The target was the capsid protein of Pseudomonas phage PP7.

Target sequence: SKTIVLSVGEATRTLTEIQSTADRQIFEEKVGPLVGRLRLTASLRQNGAKTAYRVNLKLDQADVVDCSTSVCGELPKVRYTQVWSHDVTIVANSTEASRKSLYDLTKSLVATSQVEDLVVNLVPLG

Starting antibody Fv, numbered sequentially along each chain: VH: EVTLKESGPALVKPTQTLTLTCTFSGFSSDISKMTVGWIRQPPGKALEWLANILLYNEKVYNPSLKNRLTISKDTSKNQVVLTMTNMDPVDTATYYCARLKKNIVVVWGQGTMVTVSS VL: DIQMTQSPSSLSASVGDRVTITCLASEDIQNRLAWYQQKPGKAPKLLIYAADNLQSGVPSRFSGSGSGTDYTLTISSLQPEDFATYYCQQHLLYPWTFGGGTKVEIK

Backbone model:
């Protein structure tokens, strides 16, 4: 089955495809940390006029309480989920080079300390 | 370049809780950003992965030992602790702590033999 | 869980022999396979990572190959210090699983 392997520091985490349709794929971390278990939803759709593509990537990070004891029942319970979502609109007649340029700039943006401060420390862009 | 050493009891009675400590020493022994795990080997048998503790204190356990294992990290002491409840004679094994990189064991501790019997 | 089946379980060989050990995964592990050597009374030691990468300090007579579900450790010319038990490990998916081991003995 298809997988996506993410590397963070000295570790890798593997999401396994659990669903695939014509325009949507879902990947999940089947066994992993109880805190921060991952799910990725990816979609690629073209609008009716065929002038644009819509690309969405959504990474869900769940905090799961293990309630296998009698205290909270038999099944794991999700306390909360944090979500990072990318919505990308691509003009249908765009060049591969222009799409690559946007991709490279987006990687650079997310890697800045300013974006890290925004997301991790909840501090406006400085 | 780091050295790992397991410590804990050699003999445990059935139903008791086992606590094992892995102490890191040597160059770059700061464990705050390390991935550390535990693996055991019953006498004459294959290796069995038990648990990992990851970069952001994220913890992963072997599902076959669900609710018996707890792993924690004490960065001030450069120690990782494994606790295993309700010990049984089938848990008799050599227990290794492990320094992990890219999900493989790059440094093994020397191992500590734990025997479970009355 | 991904099952790792290692063969043979034991073999006898002479110094200088070429030795081949196989490891079969129950599903595609995408070259995320490690090989370890373990001598009696000692902790295992990493030999090969990512299927075919030799760990620093490991003699070049050791090599790894394979893809998908089928993987092989080869010792091109067996030396006296190579008599040990060898284990494979997949590290694609938790729980990490090991092969049952291959004991290499002197003939």
């Amino acid at each position: 089955s298809k997988t996506i392997v993410l590397s963070v520091g000295e570790a890798t985490r593997t999401l396994t495809e659990i669903q695939s349709t014509a325009d949507r794929q879902i990947f999940e971390e089947k066994v992993g940390p109880l805190v921060g278990r991952l799910r990725l939803t990816a979609s690629l759709r073209q609008n009716g006029a065929k002038t644009a593509y819509r690309v969405n990537l959504k990474l869900d990070q769940a905090d799961v309480v293990d309630c296998s004891t009698s205290v909270c029942g038999e099944l794991p319970k999700v306390r909360y989920t944090q979500v990072w979502s990318h919505d990308v609109t691509i003009v249908a007649n765009s060049t591969e080079a222009s799409r690559k340029s946007l991709y490279d700039l987006t990687k650079s943006l997310v890697a800045t300390s300013q974006v890290e401060d925004l997301v991790v420390n909840l501090v406006p862009l400085g | 370049e780091v050295t790992l050493k397991e410590s804990g009891p050699a003999l445990v009675k059935p139903t008791q809780t086992l606590t094992l400590t892995c102490t890191f020493s040597g160059f770059s022994s700061d464990i705050s950003k390390m991935t550390v795990g535990w693996i055991r080997q019953p006498p004459g048998k294959a290796l069995e992965w038990l648990a990992n503790i990851l970069l952001y204190n994220e913890k992963v356990y072997n599902p076959s030992l669900k609710n018996r294992l707890t792993i924690s990290k004490d960065t001030s002491k450069n120690q990782v602790v494994l606790t295993m409840t309700n010990m049984d004679p089938v848990d008799t094994a050599t227990y290794y702590c492990a320094r992990l990189k890219k999900n493989i064991v790059v440094v093994w501790g020397q191992g500590t033999m734990v025997t479970v019997s009355s | 869980d991904i099952q790792m089946t290692q063969s043979p379980s034991s073999l006898s060989a002479s110094v200088g022999d070429r030795v081949t050990i196989t490891c079969l995964a129950s599903e595609d592990i995408q070259n995320r396979l490690a090989w370890y050597q373990q001598k009696p009374g000692k902790a295992p030691k990493l030999l090969i990572y990512a299927a075919d990468n030799l760990q620093s300090g490991v003699p070049s007579r050791f090599s790894g190959s394979g893809s998908g579900t089928d993987y092989t450790l080869t010792i091109s010319s067996l030396q006296p210090e190579d008599f040990a038990t060898y284990y494979c490990q997949q590290h694609l998916l938790y729980p990490w699983t090991f092969g049952g081991g291959t004991k290499v003995e002197i003939k």

All structures here were computed, and every binding outcome was predicted from them rather than measured.

## Mutant 1: VH T35V and VL Q30N

In the starting design, VH T35 in CDR-H1 made a backbone hydrogen bond to target E10, and VL Q30 in CDR-L1 hydrogen-bonded to target T3. Swapped in together, T35V and Q30N slightly boosted predicted binding, and this mutant became the current lead.

The valine kept the backbone bond and packed against target E10 and A11, while VH L55 settled against target V8 and A11. VL N30 had no lasting contact, and VH N103 lost a hydrogen bond to target T12. The added packing may have narrowly outweighed these losses.

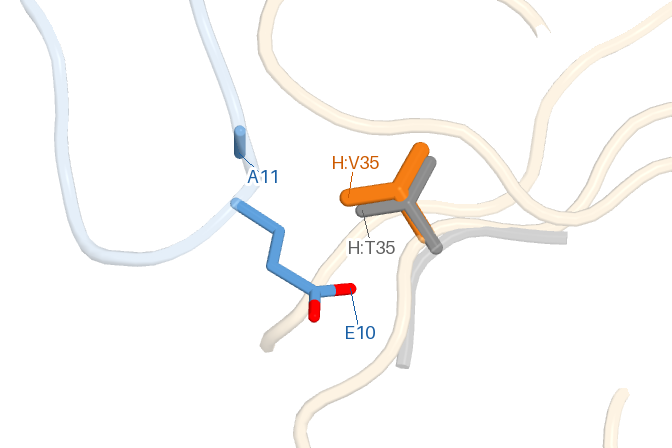
VH T35V is shown with target E10 and A11, the old side chain in gray, the new one in orange and the target residues in blue. The close-ups each come from a single predicted structure, whose polar contacts are dashed; the discussion ignores those that don't recur across predictions.

## Mutant 2: VH V35T and VL R32Y

V35T removed the VH valine lying against target E10 and A11, and R32Y replaced a CDR-L1 arginine that grazed target V5. The predicted effect on binding was unfavorable, so neither was kept.

The tyrosine packed against V5, and VH N103 regained its bond to target T12. However, the threonine scarcely reached E10 and A11, and VH L55 lost its packing. Loosening on the VH side plausibly cost more than was gained.

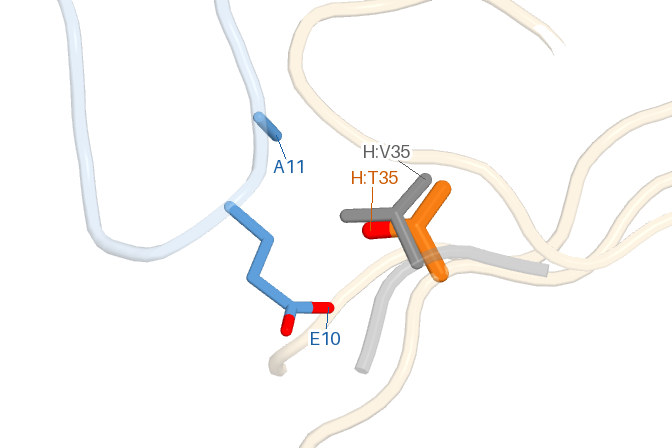
VH V35T is shown with target E10 and A11.

## Mutant 3: VH V35T, L55K and E58L

V35T was next combined with L55K and E58L in CDR-H2. VH L55 had rested on target V8 and A11, while VH E58 formed a salt bridge with target R13 and touched target P33. With these changes, predicted binding weakened sharply, and the current lead stood.

The complex could not be modeled reliably. Removing a salt bridge and putting a charge against nonpolar residues were both plausible causes.

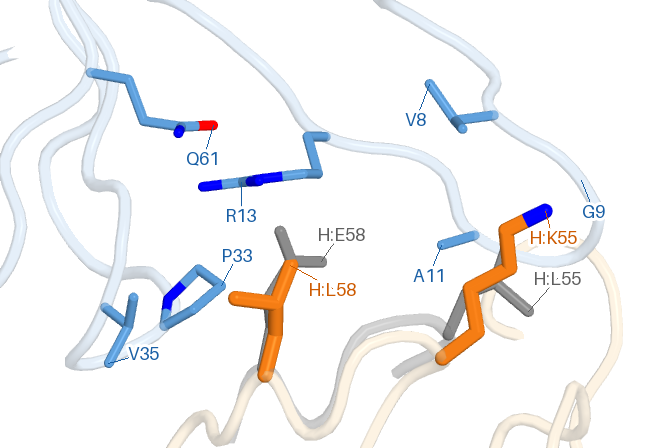
VH E58L and L55K are shown with target residues including V8, A11, R13 and P33.

## Mutant 4: VH N103H

N103H replaced a CDR-H3 asparagine that only brushed target T12. This change, which greatly worsened computed binding, was dropped.

No dependable binding geometry emerged, so contacts could not explain the loss. The loop may have lacked room for a bulky ring.

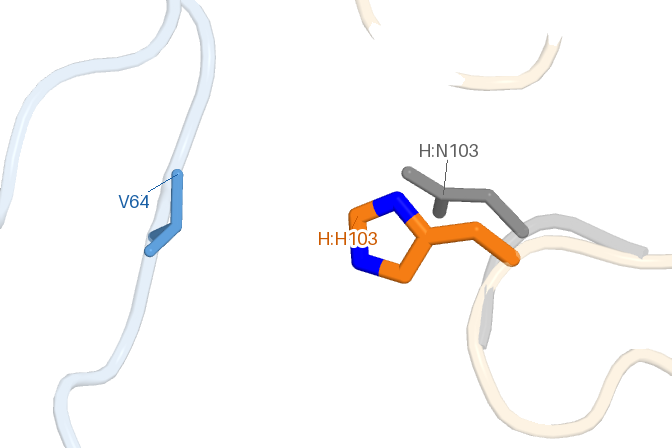
VH N103H is shown with target V64, the old binder laid onto the new pose.

## Mutant 5: VH E58W and VL Y94L

E58W removed the VH salt bridge to target R13, and Y94L replaced the CDR-L3 tyrosine resting on target V31. In the prediction, the pair seemed to hurt binding badly and was discarded.

The binder's placement became uncertain. Loss of the charge pair may have mattered, as in mutant 3, but so may the tryptophan's bulk or the missing tyrosine ring.

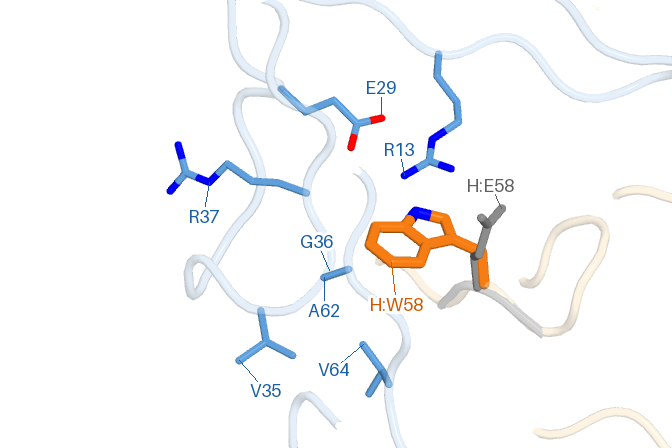
VH E58W is shown with target residues including R13, E29 and R37, the old binder laid onto the new pose.

## Mutant 6: VH V60A and VL R32L

VH V60 in CDR-H2 lay against target G32 and P33, while VL R32 lightly touched target V5. With V60A and R32L, the binder was expected to bind far less tightly, and the current lead was retained.

Again there was no trustworthy model of the interface. Alanine may have been too small to cover the target loop, although a contribution from the VL change could not be excluded.

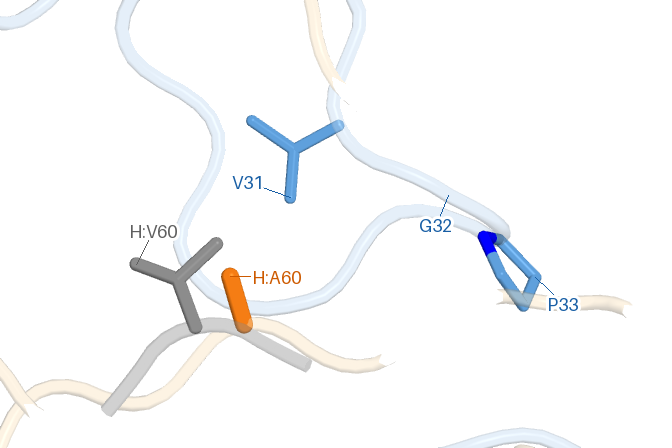
VH V60A is shown with target V31, G32 and P33.

## Mutant 7: VH V35T, VH N103G and VL N30Q

V35T and N30Q restored the starting residues, replacing the VH valine on target E10 and A11 and a VL asparagine with no steady partner. N103G removed the VH side chain skimming target T12. Swapped into the current lead, these changes boosted predicted binding and were carried forward.

VH T35 held E10 through a backbone bond and packing, VL Q30 recovered its bond to target T3, and VH L54 took over from L55 against A11. Because this mutant differed from the start only by N103G, the advance over the start belonged to that change. Glycine hardly touched T12, so it probably helped by relieving crowding or easing a turn, consistent with histidine's poor showing.

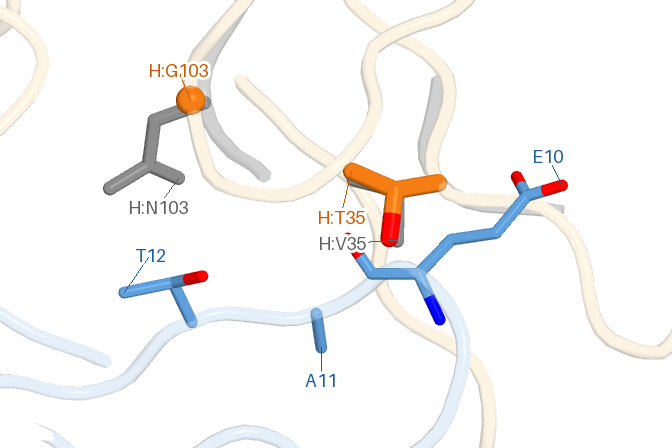
VH V35T and N103G are shown with target E10, A11 and T12.

## Mutant 8: VH Y61N and VL L93M

VH Y61 in CDR-H2 leaned on target L34, and VL L93 in CDR-L3 on target T14. The computed effect of Y61N with L93M was favorable, making this mutant the current lead.

The asparagine made only glancing contact with target V31, while the methionine stayed against T14. A flexible, unbranched side chain may have fitted that strand better, but the contacts did not explain the gain, and neither change was tested alone.

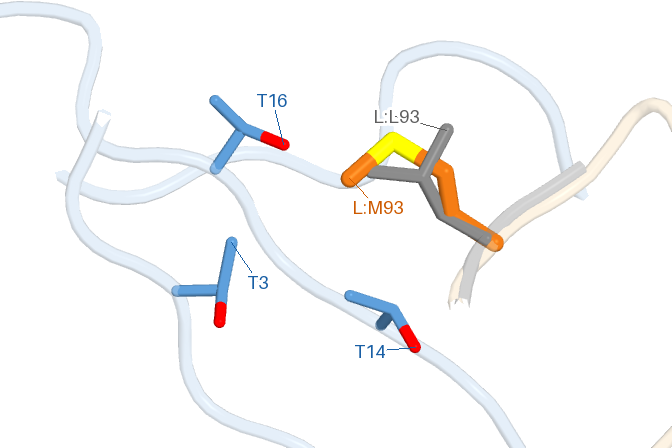
VL L93M is shown with target T3, T14 and T16.

## Mutant 9: VH L100F

VH L100 in CDR-H3 had only marginal contact with target E10. With L100F, predicted binding improved slightly, and the change joined the current lead.

Phenylalanine was just as peripheral, and VH N67 lost its contact with target S68. The interface offered no clear reason, though the ring might have supported the loop from within.

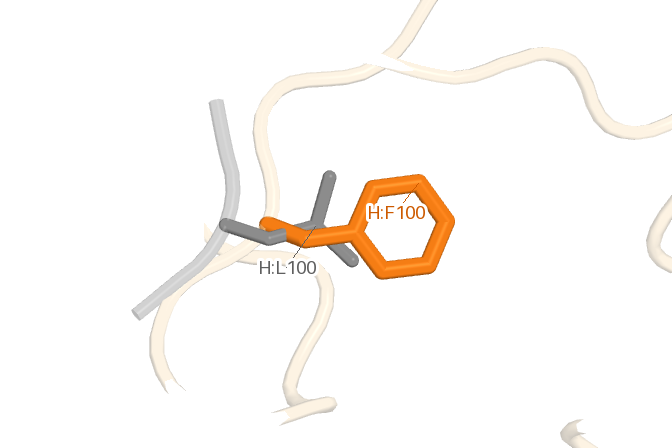
VH L100F is shown, with no target residue close enough to be drawn.

## Mutant 10: VH K59V and K101Q

K59V replaced a CDR-H2 lysine at the fringe of target P33 and L34, and K101Q a CDR-H3 lysine lying against target E10. The pair, which worsened modeled binding, was set aside.

The valine remained peripheral. The glutamine packed against E10 and hydrogen-bonded to it, and VH N67 gained a bond to target D66. Those bonds perhaps failed to compensate for the positive charge lost beside E10, though the changes were not separated.

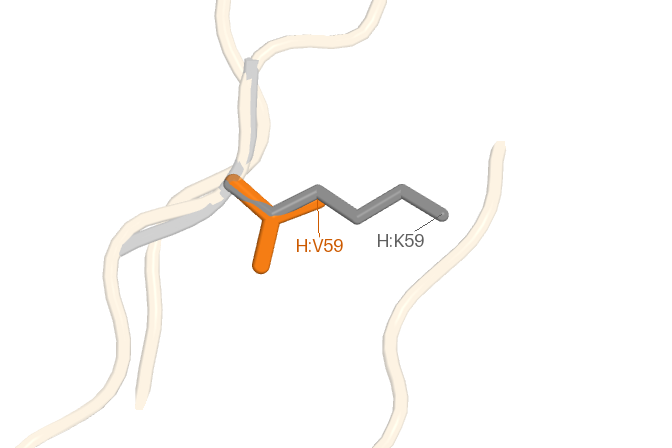
VH K59V is shown with the old binder laid onto the new pose and no target residue close enough to be drawn.

## Mutant 11: VH M34E

VH M34 in CDR-H1 packed against target E10. In the model, M34E appeared to hurt binding severely and was not kept.

The new glutamate found no stable partner. VH T35 lost its hold on E10, and the salt bridge from VH R99 to E10 broke. New contacts with target L34, Q61 and D66 did not make up the difference. Repulsion between neighboring carboxylates probably disrupted the site.

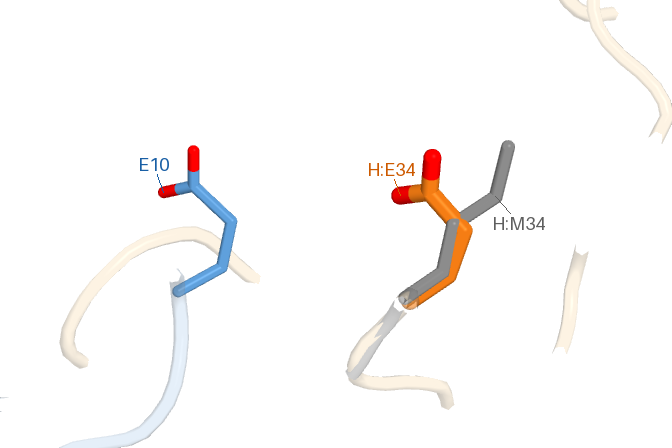
VH M34E is shown with target E10.

## Mutant 12: VL Y94E

VL Y94 rested on target V31. With Y94E, the binder was expected to bind much less tightly, and the current lead stood.

The glutamate still lay against V31, and VL E27 gained a hydrogen bond to target S1. The likely problem was chemical: a carboxylate is costly to remove from water, and valine offers it no polar partner, whereas an aromatic ring suits a nonpolar surface.

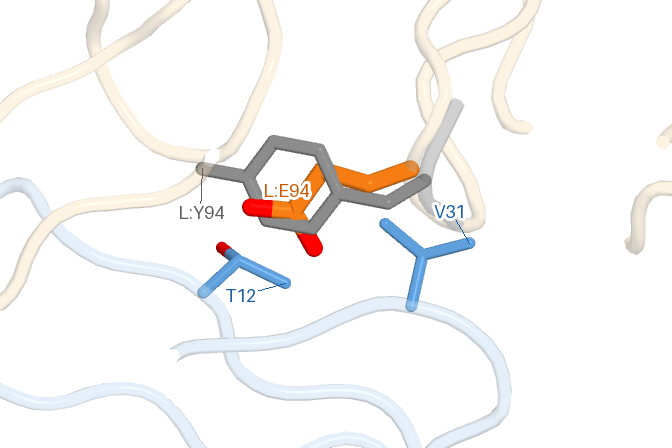
VL Y94E is shown with target T12 and V31.

## Mutant 13: VH R99K and VL R32Y

VH R99 in CDR-H3 formed a salt bridge with target E10, and VL R32 now packed against target V5. Swapped into the current lead, R99K and R32Y impaired predicted binding and were dropped.

Both interactions survived, and VH K66 gained a salt bridge to target D66. Yet VH T35 lost its bond and packing with E10, and VH L54 left target A11. Lysine may have supplied the charge without the geometry of arginine's broad guanidinium group, although R32Y, also present in mutant 2, could have contributed.

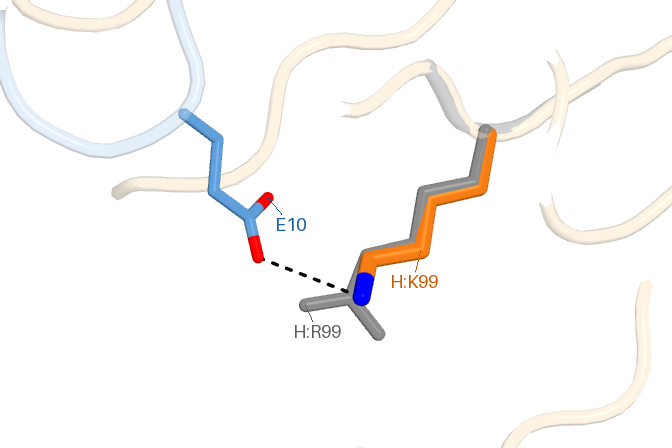
VH R99K is shown with target E10, the old binder laid onto the new pose.

## Mutant 14: VL P95V

VL P95 in CDR-L3 sat against target V31. The predicted effect of P95V on binding was essentially null, so proline stayed.

Valine preserved that packing, and VH T35 gained a hydrogen bond to the backbone of target E10. Proline's rigid ring was apparently dispensable.

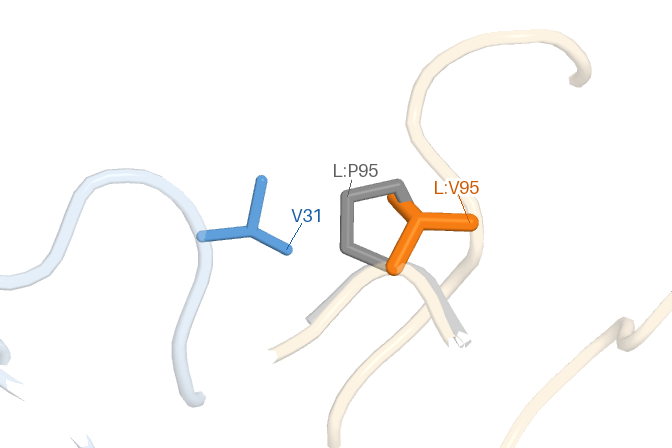
VL P95V is shown with target V31.

## Mutant 15: VH K59M, VL R32F and VL P95Q

VH K59 grazed target P33 and L34, while VL R32 and P95 lay against target V5 and V31, respectively. With K59M, R32F and P95Q, predicted binding held about steady, and none was adopted.

The methionine stayed at the margin, the phenylalanine covered V5, and the glutamine only brushed V31. VH T35 gained a bond to the backbone of target E10, and VH N67 met target S68. These positions seemed tolerant, though opposing effects may have canceled.

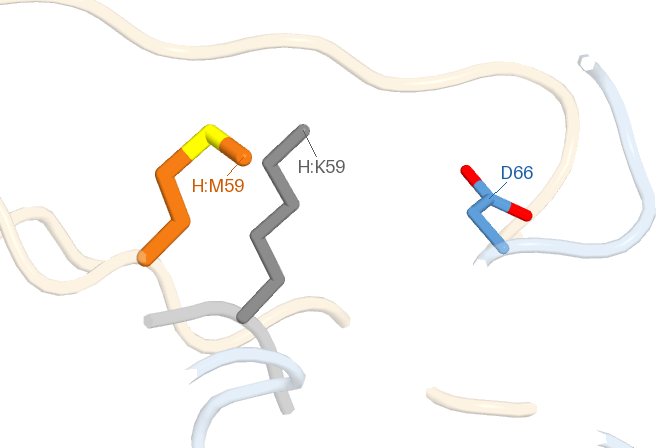
VH K59M is shown with target D66.

## The final design and the target's preferences

The best design was mutant 9, which differed from the start by VH Y61N, L100F and N103G and by VL L93M. It was predicted to bind far better than the start, with a confidently modeled interface.

Final sequence: VH: EVTLKESGPALVKPTQTLTLTCTFSGFSSDISKMTVGWIRQPPGKALEWLANILLYNEKVNNPSLKNRLTISKDTSKNQVVLTMTNMDPVDTATYYCARFKKGIVVVWGQGTMVTVSS VL: DIQMTQSPSSLSASVGDRVTITCLASEDIQNRLAWYQQKPGKAPKLLIYAADNLQSGVPSRFSGSGSGTDYTLTISSLQPEDFATYYCQQHLMYPWTFGGGTKVEIK

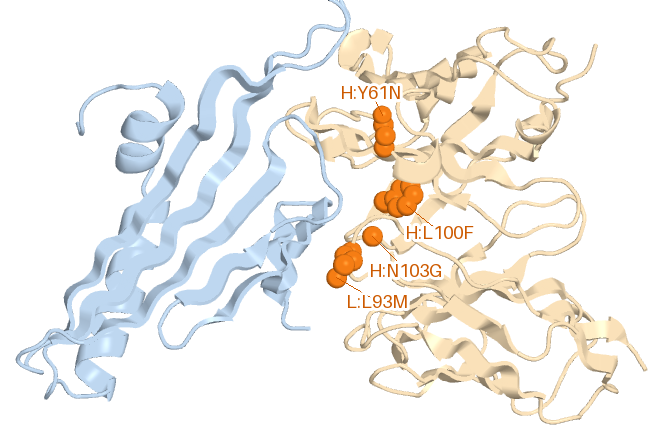
The whole final complex is shown, with the target in pale blue, the binder in pale orange and the side chains that differ from the start as orange spheres.

The predictions favored a binder built around target E10, with arginine at VH 99 for the salt bridge, an uncharged methionine at VH 34, probably lysine at VH 101, and backbone hydrogen bonds involving VH T35 and K102. Nearby, VH L54 and L55 covered target A11 and V8, and an acidic VH 58 paired with target R13. Within CDR-H3, glycine was preferred at VH 103 and, slightly, phenylalanine at VH 100.

The target loop from V31 to P33 was best matched by nonpolar or aromatic side chains, notably VH V60 and VL Y94. VL Q30 bonded to target T3, and VL L92 and M93 engaged target T14, while VL 95 allowed some variety.

The clearest things to avoid were an acid at VH 34 or VL 94 and histidine's bulk at VH 103. Replacing VH L55, E58, V60, R99 or K101 was also disfavored, although that evidence came only from combined changes.